# Designing a minibinder for a BON domain-containing protein from Armatimonadota

Target sequence: MAMADPRDIEATKYARREFIKHRLDVTMAEIRVSHGVVYIRGIVRRDPQAHYDNVSNETERVGRLLKQRPEIRDVVVEAKFL

Starting binder sequence: SLDDDIYMFEVIIRSARILRRLILRLFRQPRLSREERRFLRFLERNFENNFEDASDVLDDIEDDLSGSTRRRLTSLFRRLDRDYRRVMRERR

Predicted structure:
Amino acid sequence: MAMADPRDIEATKYARREFIKHRLDVTMAEIRVSHGVVYIRGIVRRDPQAHYDNVSNETERVGRLLKQRPEIRDVVVEAKFL
Amino acid sequence: SLDDDIYMFEVIIRSARILRRLILRLFRQPRLSREERRFLRFLERNFENNFEDASDVLDDIEDDLSGSTRRRLTSLFRRLDRDYRRVMRERR
């Protein structure tokens, strides 16, 4: 069993908050950072107060924002969009 | 911004309420399939994540809030804390 890297734990919290701030509903999603890579699984939905049109495009935009952080190397989206 | 953080907190609270309802529904089932048990564990992890996030966000912003907004968000968190303690107790 590998112990969780503190940097990955904090990056996970940061990534979840960025999704929520950008009006992406992650209630039914799993967001986790492992070795600097953000994995997004499950279901990502459009928040009712979203000002964007397309949930997939906004998710990609947030992914690009996340990669600006030095602790994040990449973002892998395996989620469904509803 | 502070407005974005307030909204984020409220979304976390709403998400936690949804997760709580789903968890309690599964608790009422006398028997859960392997897939249902996996789903329950996923819901519980997300519920715990939302609780921790709500606590952290409120701690981060409470000093910047107006008195009325701070009271409102604190009341939402106290309800979430009660809900969380009940869910953790009933897991047994």

All structures and outcomes here are computed predictions, and none comes from an experiment.

## Round 1: glycine in place of Phe42, phenylalanine in place of Leu43

On the binder's second helix, Phe42 rests against target Met28, Ala29 and Glu30, and Leu43 against Met28. How do these substitutions affect recognition of the target?

Result: Predicted recognition suffers, so the starting binder remains the best design so far.

Phe43 still meets target Met28, but Gly42 has no lasting contact and binder Phe39 loses its hold. Binder Asn50 gains a hydrogen bond to target Arg16, which apparently cannot offset the thinner hydrophobic cover.

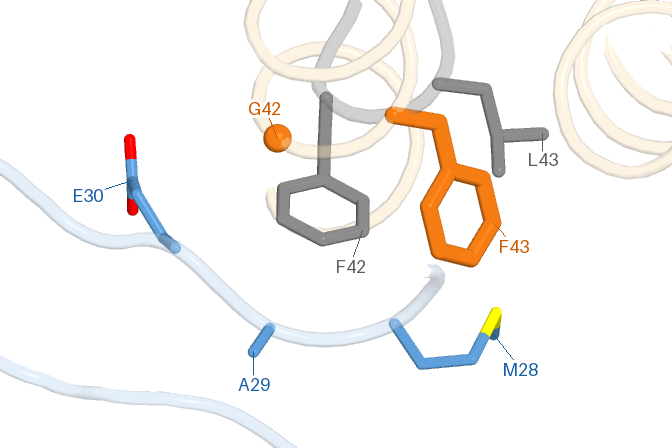
Gly42 and Phe43 near target Met28, Ala29 and Glu30, with old side chains gray, new ones orange and target residues blue. Here and below, any dashes link polar atoms that lie close in one sampled model; the text follows the consensus of the predictions, so the two can differ.

## Round 2: isoleucine in place of Val11, asparagine in place of Ser15

On the first helix, Val11 touches target Ile20, and Ser15 hydrogen-bonds to target Thr27. Where does this variant land relative to the best design so far?

Result: Below it in predicted binding, so it is set aside.

Both new residues keep the old contacts, which leaves the decline unexplained. Extra bulk may fit poorly here.

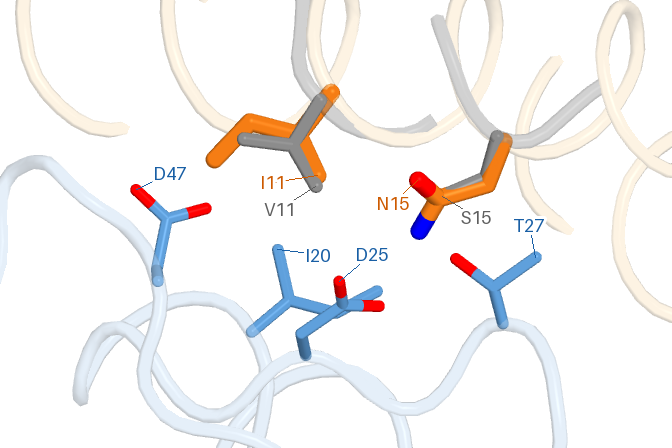
Ile11 and Asn15 with target Ile20, Asp25, Thr27 and Asp47.

## Round 3: aspartate in place of Ser15, glutamate in place of Asn46

Ser15 bonds to target Thr27, while Asn46, on the second helix, hydrogen-bonds to the backbone of target Thr27 and Ala29. Is this variant a stronger or weaker binder?

Result: Much weaker, by prediction, and it is dropped.

Asp15 keeps its bond but sits near the like-charged target Asp25, and Glu46 loses the backbone bonds. Both could hurt, despite a new salt bridge from binder Asp53 to target Arg17.

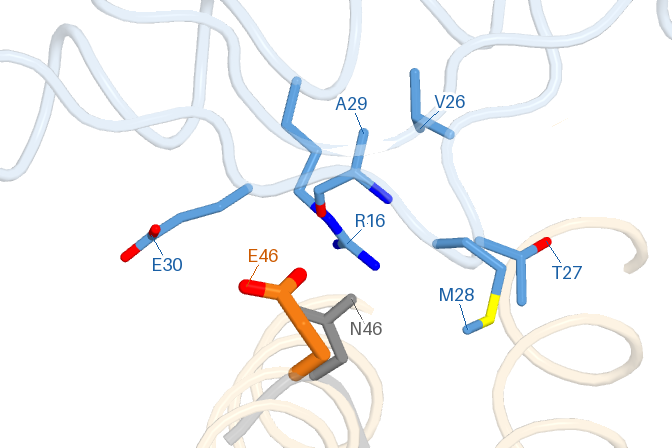
Glu46 beside target Arg16 and Val26 through Glu30.

## Round 4: isoleucine in place of Asn46, valine in place of Asp60

Asn46 holds the target backbone, and Asp60, further along its helix, forms a salt bridge with target Arg17. Which direction does binding move?

Result: Sharply downward in the prediction, so neither substitution stays.

Ile46 lies against target Met28, Ala29 and Glu30, but its side chain cannot hydrogen-bond, and Val60 loses contact. Hydrocarbon seems a poor replacement for these polar links.

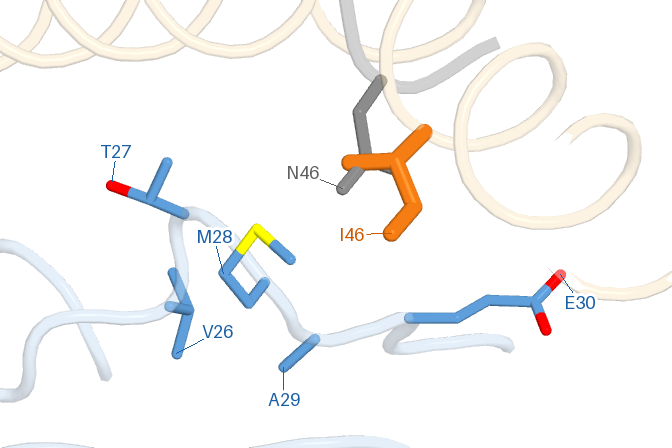
Ile46 beside target Val26 through Glu30.

## Round 5: histidine in place of Tyr7, alanine in place of Met8

Early in the first helix, Tyr7 touches target Arg23, Asp47 and Gln49, hydrogen-bonding to Asp47. Met8 lies across target Arg17, Ile20 and Lys21. How would you characterise the outcome?

Result: Predicted binding is essentially unchanged, and the starting binder is retained.

His7 hydrogen-bonds to target Arg23 and Gln49, while Ala8 only grazes Ile20 and Lys21. Either the new bonds compensate, or the original side chains contribute little.

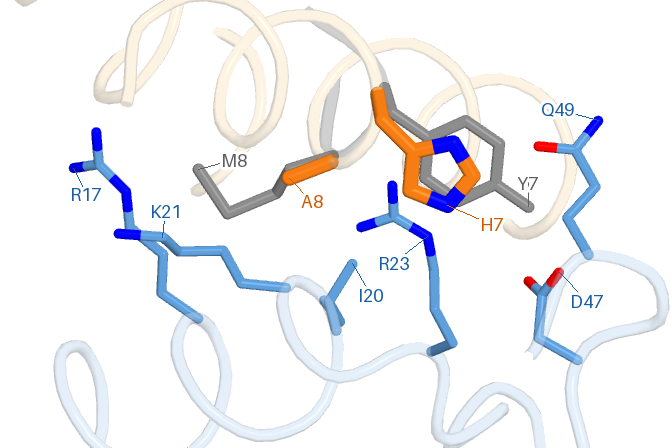
His7 and Ala8 with target Arg17, Ile20, Lys21, Arg23, Asp47 and Gln49.

## Round 6: lysine in place of Arg45, aspartate in place of Asn46

Arg45 only brushes target Glu30, next to Asn46 and its backbone bonds. Does this pair improve affinity?

Result: No, predicted affinity drops, and the pair is discarded.

Lys45 has no stable partner, and Asp46 trades the backbone bonds for a salt bridge with target Arg16. Aspartate resembles asparagine in shape but cannot donate hydrogen bonds, which probably matters here.

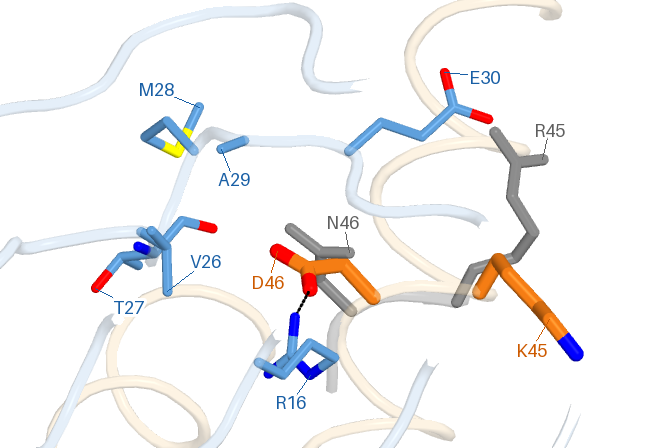
Lys45 and Asp46 near target Arg16 and Val26 through Glu30.

## Round 7: valine in place of Arg14, asparagine in place of Glu52

Arg14, on the first helix, forms a salt bridge with target Asp47. Glu52, on the second, has no regular partner. What happens to recognition?

Result: It looks essentially the same in the prediction, so the starting binder stands.

Neither new residue engages the target, suggesting that this salt bridge is dispensable.

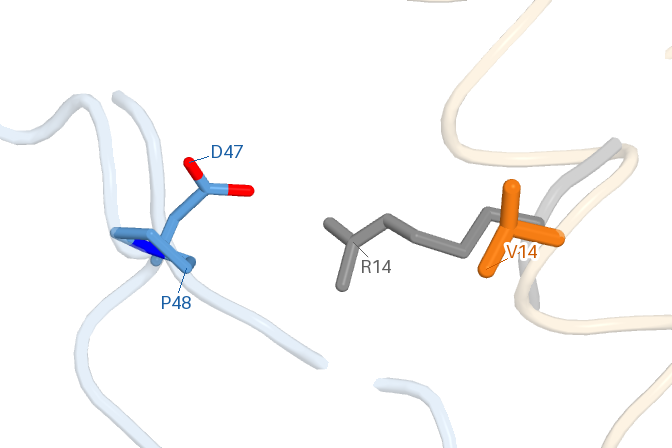
Valine in place of Arg14, near target Asp47 and Pro48.

## Round 8: glutamine in place of Tyr7, tyrosine in place of Met8

Tyr7 contacts target Arg23, Asp47 and Gln49, and Met8 covers target Arg17, Ile20 and Lys21. Where does this variant land?

Result: Below the best design so far in predicted binding, and it goes no further.

Gln7 hydrogen-bonds to target Arg23, and Tyr8 meets Arg17 and Ile20. Binder Asp5 gains a salt bridge to target Arg17, but binder Asp4 and Asp60 lose theirs, and binder Ile12 leaves target Ile20. The bulky ring may disturb its neighbours.

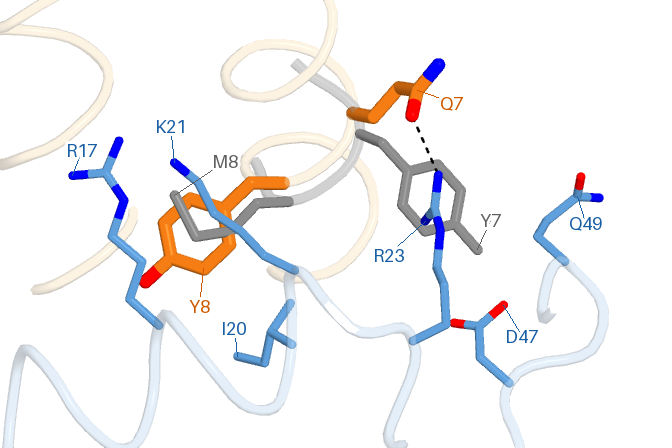
Gln7 and Tyr8 with target Arg17, Ile20, Lys21, Arg23, Asp47 and Gln49.

## Round 9: serine in place of Asp5, tyrosine in place of Asn46

Asp5 skims target Lys21, while Asn46 bonds to the target backbone. Is the variant stronger or weaker?

Result: It is predicted to be far weaker and is not kept.

No reliable bound arrangement emerges, so contacts cannot explain this. Tyrosine may be too large for the site.

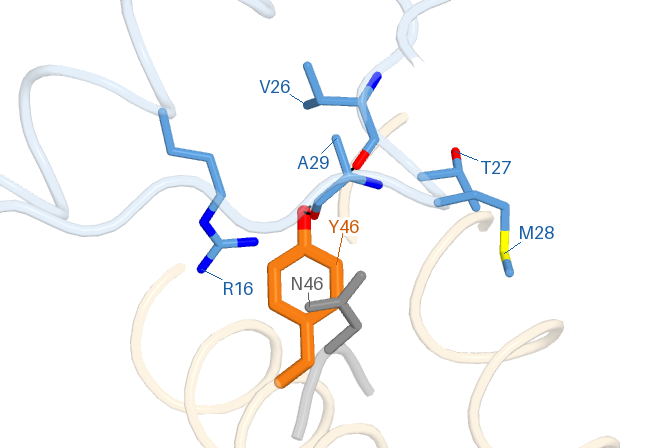
Tyrosine in place of Asn46, with target Arg16 and Val26 through Ala29.

## Round 10: leucine in place of Glu52, lysine in place of Asp56

Glu52 makes no lasting contact, whereas Asp56, a turn further on, forms a salt bridge with target Lys13. Which way does binding move?

Result: Computed binding falls steeply, and both substitutions are abandoned.

Leu52 stays out of contact, and Lys56 merely grazes target Arg17. The likely problem is a positive charge facing a positive target helix, where an attraction used to be.

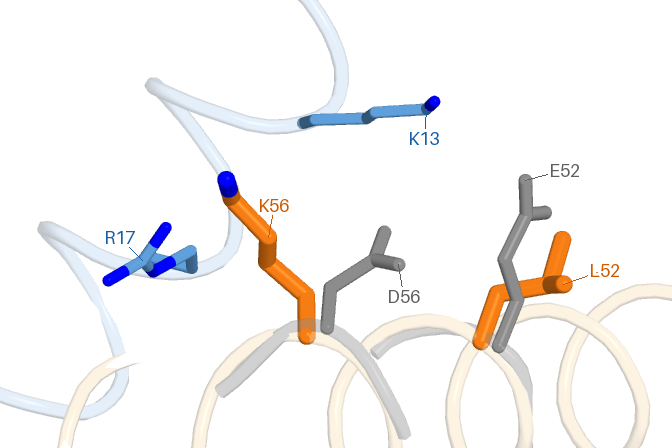
Leu52 and Lys56 with target Lys13 and Arg17.

## Round 11: tyrosine in place of Asn46, glutamate in place of Asp56

Asn46 grips the target backbone, and Asp56 pairs with target Lys13. How would you describe the outcome?

Result: Predicted binding is severely impaired, leaving the starting binder ahead.

Again the placement is too uncertain to read. Glu56 preserves the charge, so suspicion falls on Tyr46, shared with round 9, although it is never tested alone.

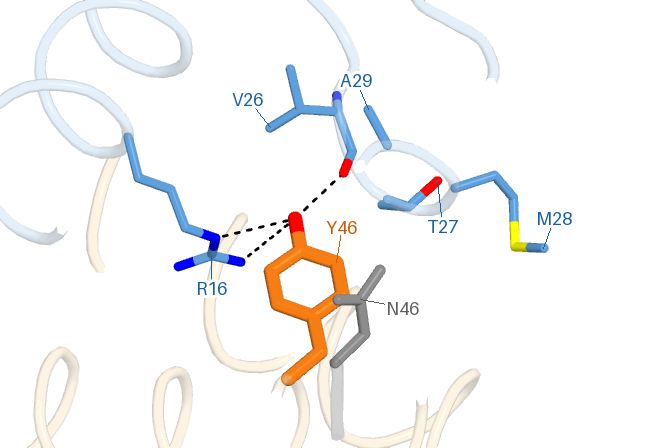
Tyr46 with target Arg16 and Val26 through Ala29.

## Round 12: phenylalanine in place of Arg14, alanine in place of Asn46

Arg14 pairs with target Asp47, and Asn46 bonds to the backbone of target Thr27 and Ala29. Does affinity improve?

Result: No, predicted affinity drops greatly, and the variant is shelved.

Phe14 finds no partner, and Ala46 scarcely reaches target Thr27. Since losing Arg14 is tolerated in round 7, the missing backbone bonds are the likelier cause.

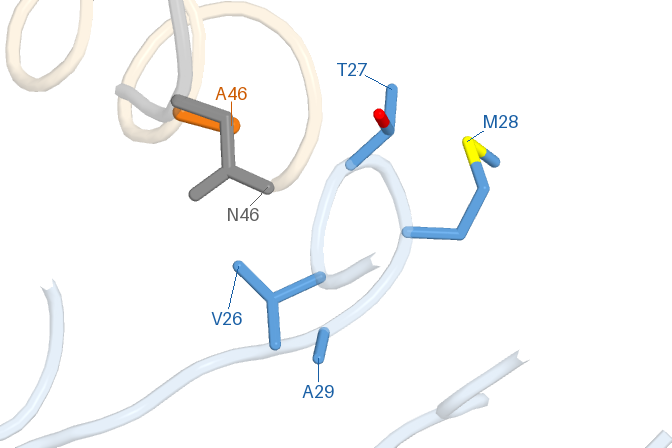
Ala46 beside target Val26 through Ala29.

## Round 13: phenylalanine in place of Tyr7, glutamate in place of Ser15

Tyr7 hydrogen-bonds to target Asp47, and Ser15 to target Thr27. How does recognition respond?

Result: Predicted recognition worsens, so the pair is left behind.

Both bonds vanish, and Phe7 touches only target Arg23. Glu15 gains a salt bridge with target Arg16 but approaches target Asp25, where repulsion may outweigh the gain. New links from binder Asn50 and Asp53 to target Arg16 and Arg17, respectively, do not rescue it.

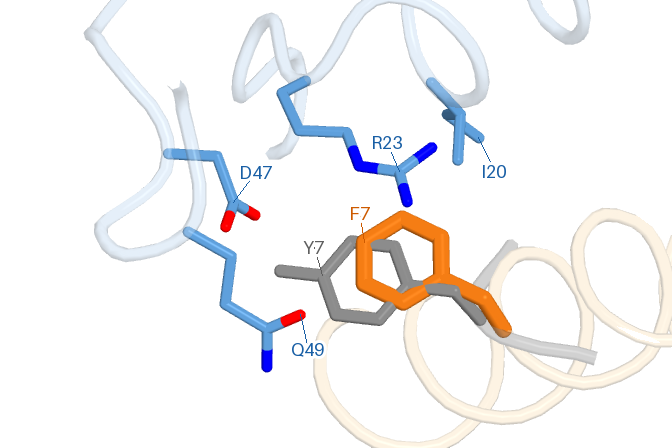
Phe7 with target Ile20, Arg23, Asp47 and Gln49.

## Round 14: isoleucine in place of Phe39, aspartate in place of Leu43

Phe39 and Leu43, a helical turn apart, both press on target Met28. Where does this variant land?

Result: Far below the best design so far in predicted binding, and it is dropped.

Ile39 loses contact, and Asp43 hardly meets the methionine. Shrinking one side chain and charging the other probably dismantles its hydrophobic pocket.

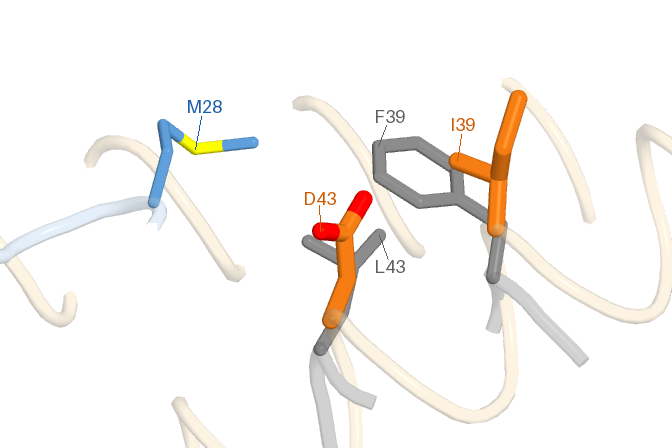
Ile39 and Asp43 with target Met28.

## Round 15: lysine in place of Phe42, methionine in place of Leu43

Phe42 spans target Met28, Ala29 and Glu30, with Leu43 also on Met28. Is this variant stronger or weaker?

Result: Weaker, according to the prediction, so it is not adopted.

Met43 keeps its contact, but Lys42 only brushes target Glu30. As in round 1, losing the broad aromatic face is the likely cost.

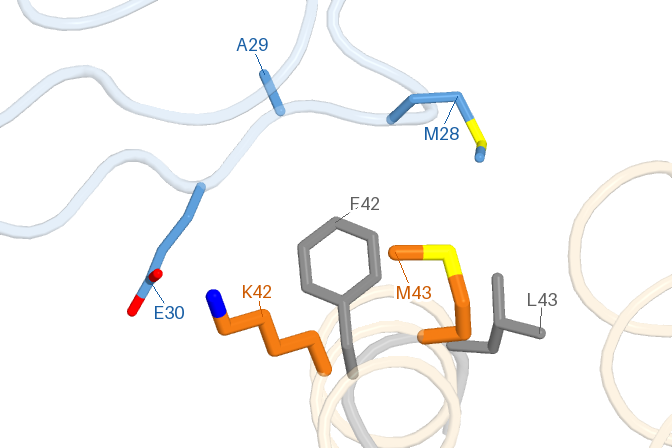
Lys42 and Met43 with target Met28, Ala29 and Glu30.

## Round 16: valine in place of Ile6, aspartate in place of Leu76

Neither Ile6, on the first helix, nor Leu76, on the third, consistently touches the target. Which direction does binding move?

Result: Predicted binding stays about flat, and the starting binder remains in place.

Both replacements also stay off the interface, which probably explains the indifference.

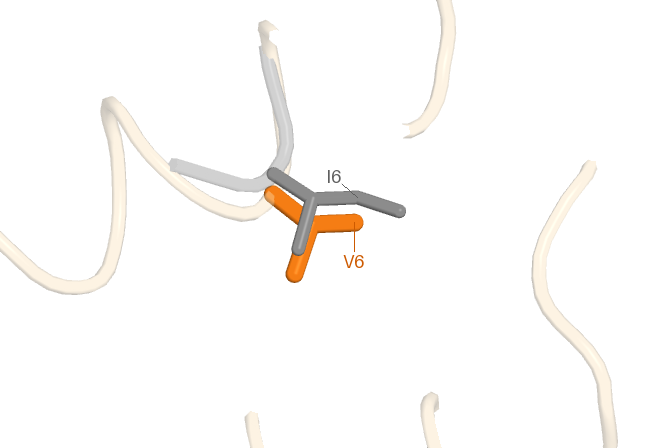
Valine in place of Ile6, with no target residue close enough to draw.

## Round 17: glutamine in place of Asn46, glutamate in place of Asp60

Asn46 bonds to the target backbone, and Asp60 pairs with target Arg17. How would you characterise this outcome?

Result: Predicted binding improves, making this the best design so far.

Each side chain lengthens while keeping its chemistry. Glu60 retains the salt bridge, and Gln46 only lightly touches target Arg16, Thr27, Ala29 and Glu30. These contacts do not explain the gain, and neither substitution can be credited alone.

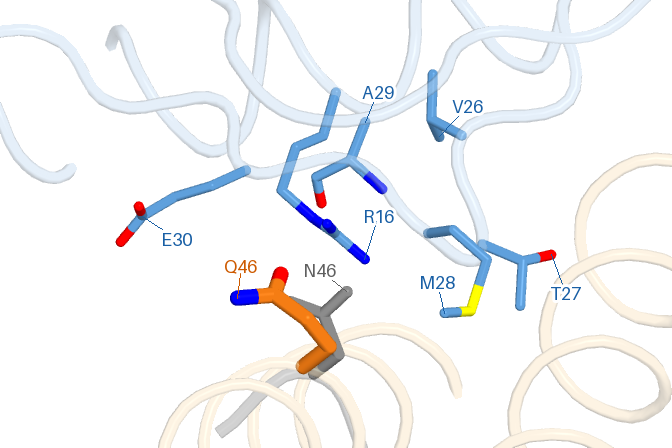
Gln46 beside target Arg16 and Val26 through Glu30.

## Round 18: asparagine in place of Tyr7, alanine in place of Met8

In the design carrying Gln46 and Glu60, Tyr7 touches target Arg23 and Gln49 and bonds to Asp47. Met8 covers target Arg17, Ile20 and Lys21. Does this pair improve affinity?

Result: Yes, predicted affinity rises, and both substitutions are kept.

Asn7 and Ala8 make only glancing contact. Binder Asp4, Ile18 and Arg45 lose their links to target Arg23, Thr27 and Glu30, respectively, but binder Gln46 now hydrogen-bonds to the backbone of target Val26, Thr27 and Ala29. The smaller side chains may let the binder settle into a position that suits glutamine.

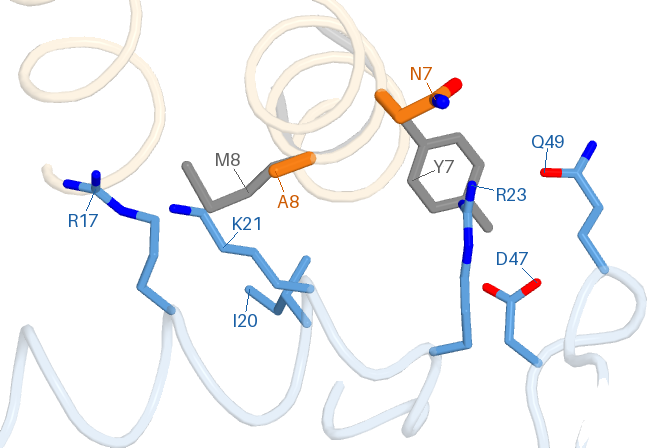
Asn7 and Ala8 with target Arg17, Ile20, Lys21, Arg23, Asp47 and Gln49.

## The final design

The best design overall carries Asn7, Ala8, Gln46 and Glu60. It is predicted to bind better than the starting binder, with a confidently modelled interface.

Final sequence: SLDDDINAFEVIIRSARILRRLILRLFRQPRLSREERRFLRFLERQFENNFEDASDVLDEIEDDLSGSTRRRLTSLFRRLDRDYRRVMRERR

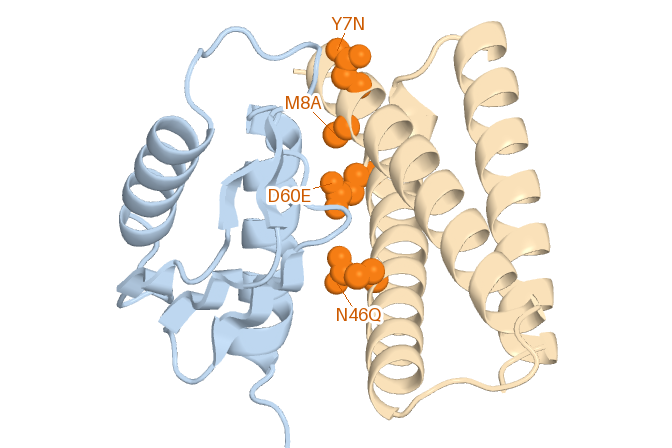
The whole final complex, with the target pale blue, the binder pale orange and changed side chains as orange spheres.

## What this target wants from a binder

The predictions favor a hydrophobic pocket for target Met28, built from binder Leu22, Phe39, Phe42 and Leu43, with Val11 and Ile12 covering target Ile20. Beside the pocket, they favor a neutral amide at binder position 46, able to donate and accept backbone hydrogen bonds. Glutamine serves in the best design, while every variant with an acidic, aromatic or aliphatic residue there fares worse.

They also favor acidic residues at binder positions 53, 56 and 60, facing target Arg16, Lys13 and Arg17, and a small serine at position 15 against target Thr27. Binder positions 7 and 8 can be small, and Arg14 appears optional. Because substitutions come in pairs, individual roles remain inferences, but the predictions argue against acid near target Asp25, positive charge at binder position 56, and stripping or charging the pocket around target Met28.